How does a small protein grip a surface that mixes oily side chains, positive charges and an exposed strand edge? It has to cover the oily parts while offering partners to the polar groups it takes away from water. That is the problem posed by this site on an ArsR family transcriptional regulator from Pasteurella.

Target: MGKTAQDRRLSVKRKRQDEFSRSVNGATFTPFRHDLARSEEFKNLSPTAVKVFTILLGKYNGKNNGDLSAPLNQSKEVFNLSDKSLQKGINELIKYKFIELTRQGGKNQCNLYALTCLPINSLRSKIDLIPSQRPSDKWKKAN

Starting 65-residue minibinder: RIYEHEADDVADAFQEAADILEEFFGPDPSLYMMFSLEKDEDNQDVLLVKMPNGEIERFDLKDGQ

Co-folded model of the target and the binder:
């Protein structure tokens, strides 16, 4: 007869799904922090900036934070954005410190970035997934 | 198990997913979501969010211009 507070929360209705819901086999999943998702800083980003951020985070493989790229020749195929929109999204992410430039591009090479919500990886070493390193979290506003 | 939703863009989908995470799994700030951004058969963006219990929230996205 007794219901706990947890049981009452779990009784909130969710849409029933059938046993053979659409398959997601082959998908590769990337972690996204709950505190980032709920933050006012993230909510204030434009939809374009969020799309760019999400795709950059999807390029993260556990070992390459600091070596992430968003070259303009990928704007259509990878980001599904115009060149201008991709640049605008990148500039917004830099402005609000969700990413940092780790290598300035130049002749025949693109800029490289790090996500500030993840630890920086060594460019040439194999590093275990994030359990032992902390992110800078520069995206968080200081008050 | 997969629960299906629609969302206007990735930002809206993440907000809905964060609300679901908090309601059903608690407001612990150390929790995280697992996501994948995919394309469906019509080349439309789909955000998949895997919850701590392994269930998936699927968000069919409309690309904004």
């Amino acid at each position: 007869m007794g219901k706990t507070a947890q049981d009452r929360r779990l009784s909130v209705k969710r849409k029933r799904q059938d046993e053979f819901s659409r398959s997601v086999n082959g998908a590769t999943f990337t972690p996204f922090r709950h505190d980032l998702a709920r933050s006012e800083e993230f909510k204030n980003l434009s939809p374009t900036a969020v799309k760019v951020f999400t795709i950059l985070l999807g390029k993260y493989n556990g070992k390459n934070n600091g070596d992430l790229s968003a070259p303009l020749n990928q704007s259509k195929e990878v980001f599904n954005l115009s060149d201008k929109s991709l640049q605008k999204g990148i500039n917004e992410l830099i402005k609000y410190k969700f990413i940092e430039l780790t290598r300035q591009g130049g002749k025949n090479q693109c800029n490289l970035y790090a996500l500030t919500c993840l630890p920086i990886n060594s460019l040439r070493s194999k590093i275990d997934l994030i359990p032992s390193q902390r992110p800078s979290d520069k995206w968080k506003k200081a008050n | 198990r997969i629960y299906e939703h629609e969302a206007d863009d990735v930002a809206d989908a993440f907000q809905e997913a964060a609300d679901i995470l908090e309601e059903f799994f608690g407001p612990d700030p150390s929790l995280y979501m697992m996501f994948s951004l995919e394309k469906d058969e019509d080349n439309q963006d789909v955000l998949l969010v895997k919850m701590p219990n392994g269930e998936i929230e699927r968000f069919d996205l409309k690309d904004g211009q």

Every structure and binding outcome here is computed, and none is measured. Each mutant is built on the baseline, the best design so far, and compared with it. Replacements are always in the binder, and the residues they touch are the target's.

## Positions 34 and 39

Met34 rests against target Phe29, Thr30 and Pro31, while Lys39 grazes Asn80. Can you predict how methionine 34 to aspartate, with lysine 39 to asparagine, affects complex formation?

Result: It is predicted to be disfavoured, and no reliable pose emerges. A charge beside Phe29 may be costly, but either replacement could be responsible.

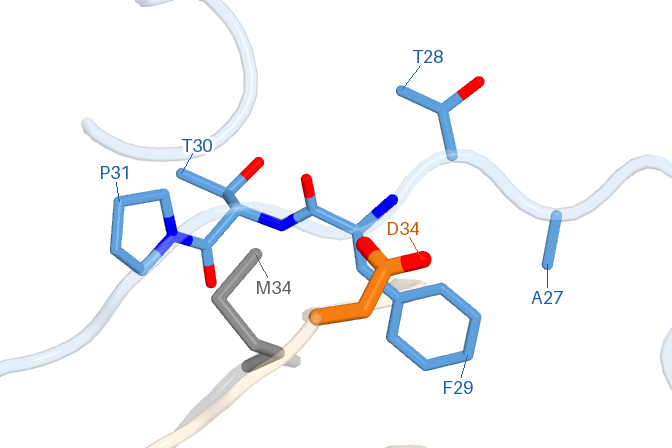
Methionine 34 (gray) to aspartate (orange), overlaid on the baseline pose near target Phe29 and Pro31 (blue). The close-ups each come from a single predicted structure, whose polar contacts are dashed; the description keeps to bonds found in a majority of the models.

## Positions 14 and 24

Phe14, on the binder's helix, meets target Phe32, Phe42 and Thr54, while Phe24 brushes Arg9. What happens to affinity when both phenylalanines become valine?

Result: Predicted affinity falls. There is no dependable pose, but valine may be too short at position 14.

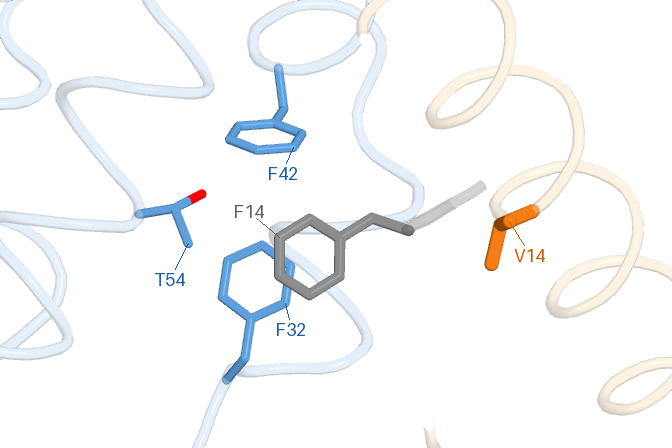
Phenylalanine 14 to valine, overlaid on the baseline pose near target Phe32, Phe42 and Thr54.

## Positions 35 and 39

Phe35 pairs its strand backbone with target Thr30 and contacts Phe32, Thr54 and Leu57. Lys39 skims Asn80. What would you anticipate from phenylalanine 35 to isoleucine with lysine 39 to tyrosine?

Result: A predicted decline, with no trustworthy pose to explain it.

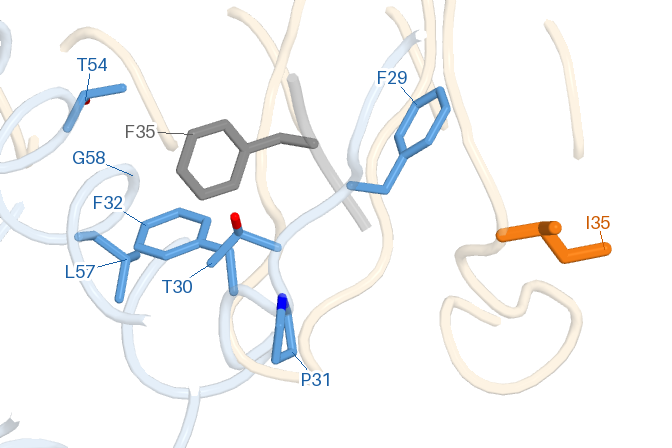
Phenylalanine 35 to isoleucine, overlaid on the baseline pose near target Phe32 and Leu57.

## Positions 24 and 35

Phe24 hardly reaches target Arg9, whereas Phe35 lies against Thr30, Phe32, Thr54 and Leu57. Where does phenylalanine 24 to leucine with phenylalanine 35 to isoleucine land?

Result: Above the baseline in predicted binding, so both carry forward. Ile35 keeps the backbone bond and touches Phe32 and Leu57, while Leu24 has no steady partner. Isoleucine evidently can fit, which casts suspicion on Tyr39 in the previous mutant.

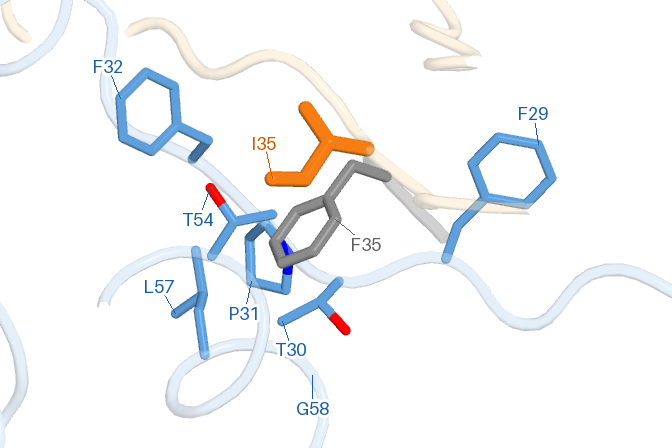
Phenylalanine 35 to isoleucine beside target Thr30, Phe32 and Leu57.

## Positions 1 and 16

Arg1 grazes target Gln17, and Glu16 has no lasting contact. How does complex formation respond to arginine 1 to glycine with glutamate 16 to isoleucine?

Result: It is predicted to be favoured, and both are kept. Neither new residue touches the target steadily, so contacts leave the gain unexplained.

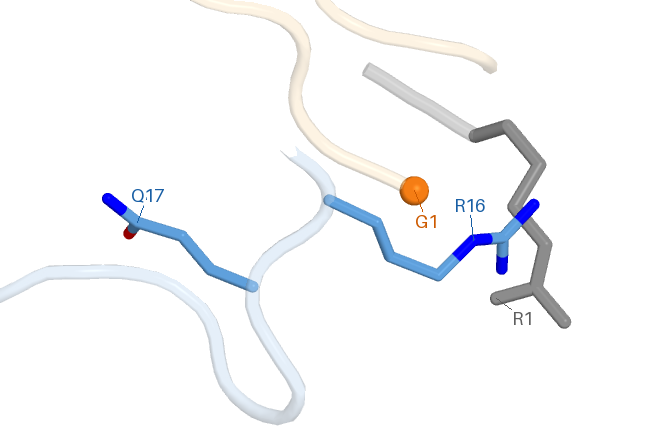
Arginine 1 to glycine near target Arg16 and Gln17.

## Position 58

Arg58 hydrogen-bonds to target Ser21. What does arginine 58 to proline do to affinity?

Result: Predicted affinity falls sharply. Pro58 meets Phe20, the pose shifts, and binder Glu57 loses its salt bridge to target Arg14. Proline, rigid and lacking a backbone NH, probably distorts this strand.

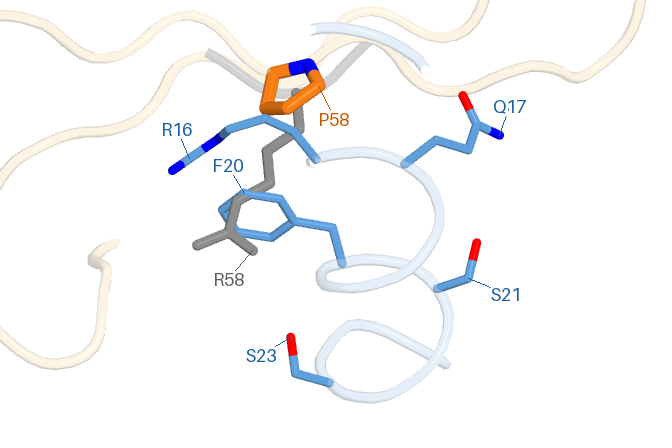
Arginine 58 to proline near target Phe20 and Ser21.

## Positions 9 and 18

Asp9 brushes target Pro47 from a loop, and Ala18 sits against Ala37. What would you expect from aspartate 9 to proline with alanine 18 to methionine?

Result: A steep predicted decline, without a reliable pose. Proline may strain the loop, or methionine may crowd the target's helix.

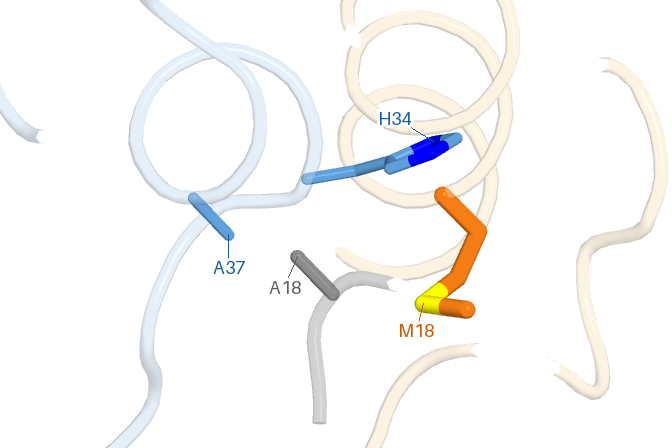
Alanine 18 to methionine, overlaid on the baseline pose near target His34 and Ala37.

## Positions 14 and 35

Phe14 contacts target Phe32, Phe42, Val50 and Thr54, while Ile35 meets Phe32 and Leu57. Where does phenylalanine 14 to tryptophan with isoleucine 35 to glutamine rank?

Result: Far below the baseline in predicted binding. No convincing pose forms, perhaps because this oily patch tolerates added bulk or polarity poorly.

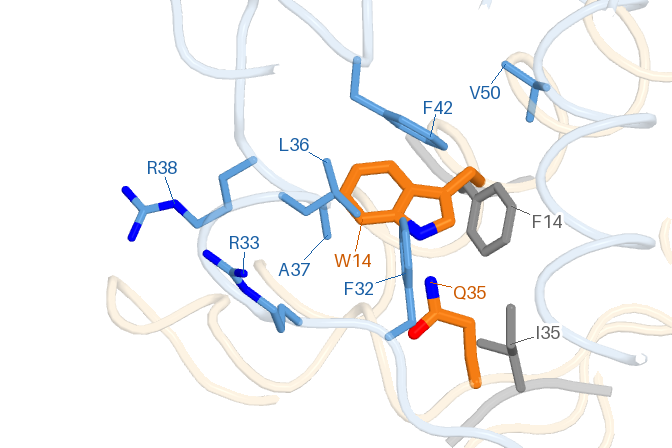
Phenylalanine 14 to tryptophan and isoleucine 35 to glutamine, overlaid on the baseline pose near target Phe32 and Phe42.

## Positions 1 and 36

Gly1 has no steady partner, while Ser36 hydrogen-bonds to the backbone of target Thr28 and touches Phe29. Can you predict how glycine 1 to glutamate with serine 36 to isoleucine affects complex formation?

Result: It is predicted to be disfavoured. The pose shifts, with Glu1 skimming Arg14 and Gln17, and Ile36 against Ala27 and Phe29. Losing serine's hydrogen bond may contribute.

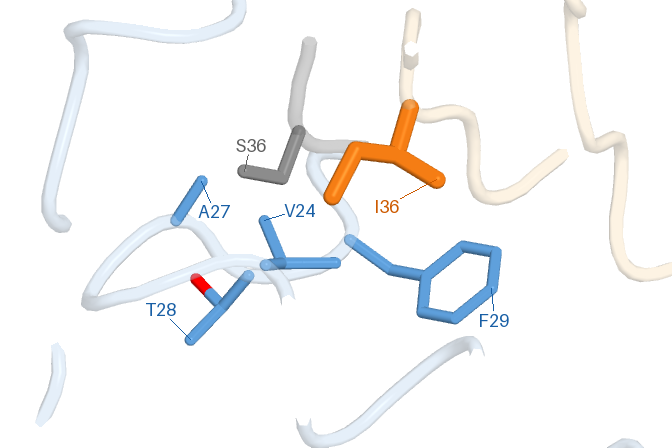
Serine 36 to isoleucine near target Ala27, Thr28 and Phe29.

## Positions 36 and 48

Ser36 bonds to target Thr28, and Leu48 covers Val24 and Phe29. What happens to affinity with serine 36 to isoleucine and leucine 48 to histidine?

Result: Predicted affinity drops steeply, and the pose is uncertain. Polar histidine on an oily surface may compound the loss of serine's hydroxyl.

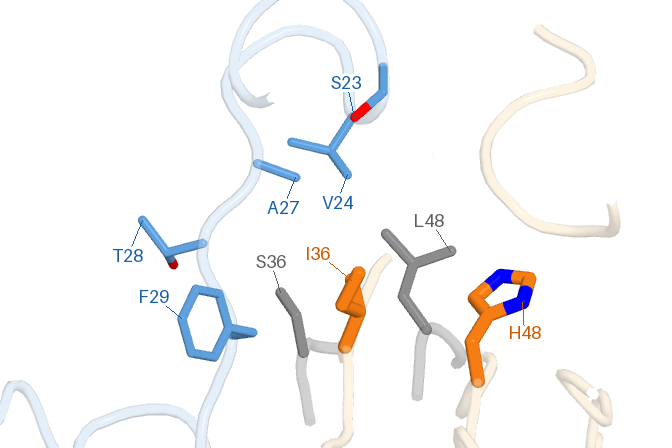
Serine 36 to isoleucine and leucine 48 to histidine near target Val24, Thr28 and Phe29.

## Positions 31 and 35

Leu31 shares a backbone hydrogen bond with target His34, and Ile35 leans on Phe32 and Leu57. What would you anticipate from leucine 31 to valine with isoleucine 35 to alanine?

Result: A predicted decline. Val31 only grazes His34, and Ala35 retains just its backbone bond to Thr30. Either loss could matter.

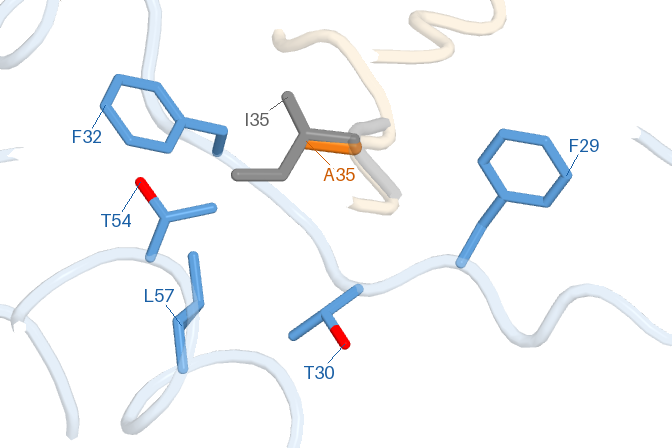
Isoleucine 35 to alanine near target Thr30, Phe32 and Leu57.

## Position 14

Phe14 lies among target Phe32, Phe42, Val50 and Thr54. Where does phenylalanine 14 to isoleucine land?

Result: Far above the baseline in predicted binding, and it carries forward. Ile14 keeps only Phe32 and Phe42, while binder Gln15 gains a hydrogen bond to the backbone of target Ala37. Isoleucine may let the helix settle better than an aromatic ring does, while reaching further than valine.

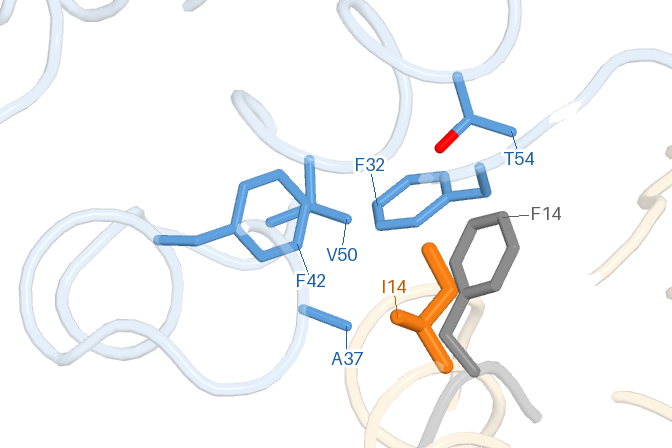
Phenylalanine 14 to isoleucine beside target Phe32 and Phe42.

## Positions 22 and 34

Glu22 touches target His34 and forms a salt bridge with Arg38, while Met34 spans Phe29 to Pro31. How does complex formation respond to glutamate 22 to aspartate with methionine 34 to serine?

Result: It is predicted to be essentially unaffected, so the baseline stays. Asp22 keeps the salt bridge and Ser34 still meets Phe29, which may be enough.

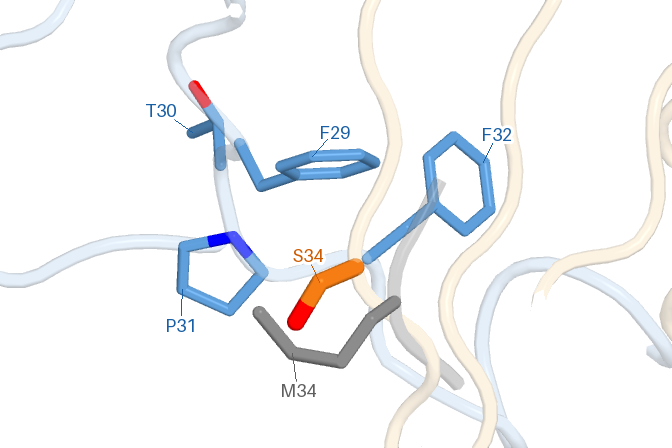
Methionine 34 to serine near target Phe29, Thr30 and Pro31.

## Positions 18 and 33

Ala18 skims target His34, Ala37 and Arg38, while Met33 holds Phe32 by backbone and side chain. What do alanine 18 to threonine and methionine 33 to isoleucine do to affinity?

Result: Predicted affinity holds steady, and neither is kept. Thr18 meets Arg38, while Ile33 preserves only the backbone bond. Gains and losses may cancel.

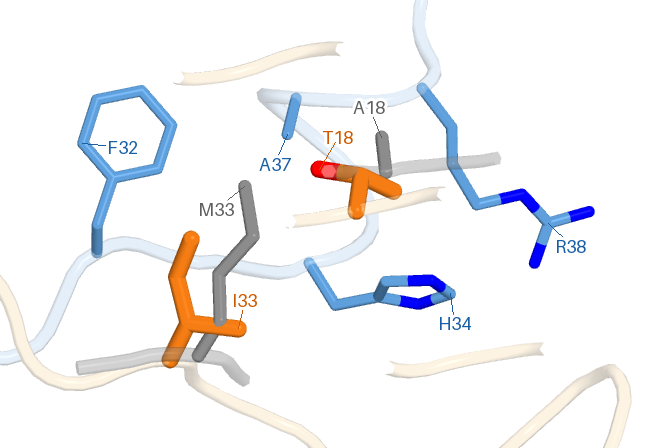
Methionine 33 to isoleucine and alanine 18 to threonine near target Phe32 and Arg38.

## Positions 11 and 48

Ala11 nestles against target Val50, and Leu48 against Val24 and Phe29. What would you expect from alanine 11 to glutamate with leucine 48 to glycine?

Result: A large predicted decline, with no dependable pose. Burying a charge or removing leucine's oily contact could each account for it.

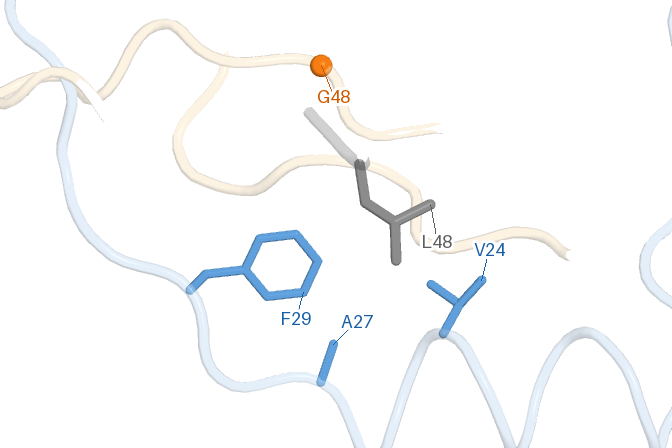
Leucine 48 to glycine, overlaid on the baseline pose near target Val24 and Phe29.

## Position 50

Lys50 lies against target Phe29. Where does lysine 50 to leucine rank?

Result: On par in predicted binding, so lysine stays. Leu50 also meets Phe29, suggesting that this contact relies on hydrocarbon more than charge.

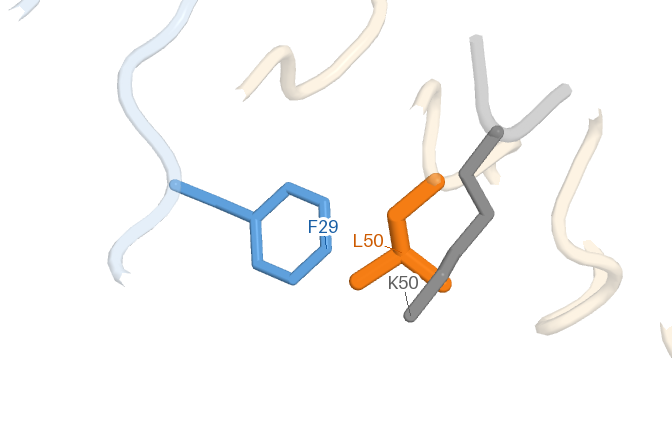
Lysine 50 to leucine beside target Phe29.

## Positions 9 and 12

Asp9 just reaches target Pro47, and Asp12 has no steady contact. Can you predict how aspartate 9 to asparagine with aspartate 12 to glutamate affects complex formation?

Result: It is predicted to be favoured, and both are kept. Asn9 settles against Pro47, while Glu12 finds no lasting partner. A neutral amide may suit proline's ring better, though neither replacement is tested alone.

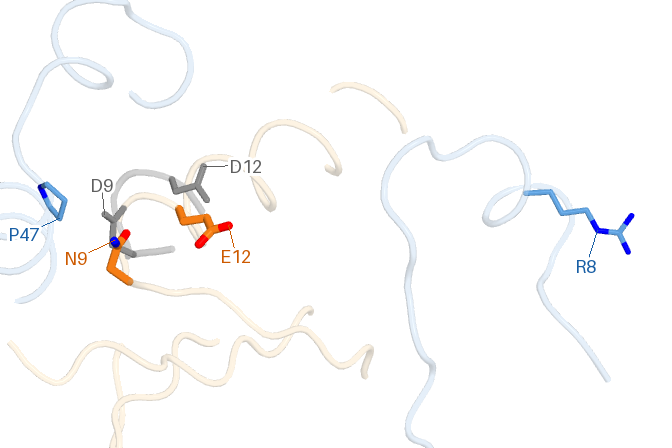
Aspartate 9 to asparagine and aspartate 12 to glutamate, with target Arg8 and Pro47.

## What this target wants

The best design, far above the start in predicted binding, carries Gly1, Asn9, Glu12, Ile14, Ile16, Leu24 and Ile35.

Final sequence: GIYEHEADNVAEAIQIAADILEELFGPDPSLYMMISLEKDEDNQDVLLVKMPNGEIERFDLKDGQ

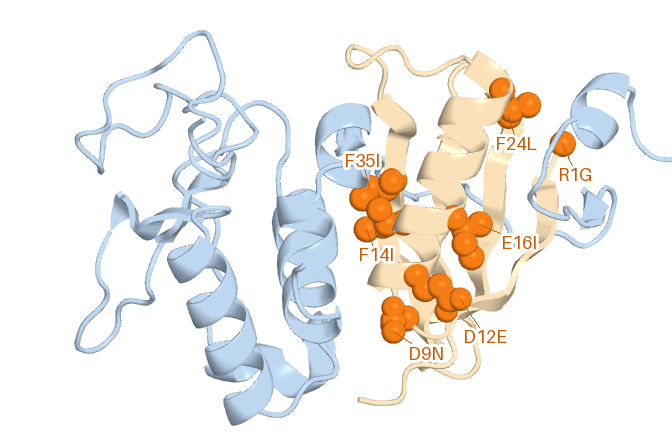
The final complex, with the target pale blue, the binder pale orange and changed side chains as orange spheres.

The predictions favour a binder that pairs its backbone at positions 31, 33 and 35 with target His34, Phe32 and Thr30, then covers the nearby oily surface with medium-sized side chains. Binder Ile14 has the clearest support, while the case for Ile35 and Leu48 rests on paired replacements. Around them, the favoured design hydrogen-bonds to the target's backbone through Ser36 and Gln15, and offers acids at position 22 to target Arg38 and at 55 and 57 to target Arg14.

Binder positions 34 and 50 appear to have some latitude. The predictions argue against proline at 58 and, less directly, against losing serine at 36, replacing lysine at 39, adding much bulk at 14 or 18, putting acids at 11 or 34, or making 35 or 48 tiny or polar.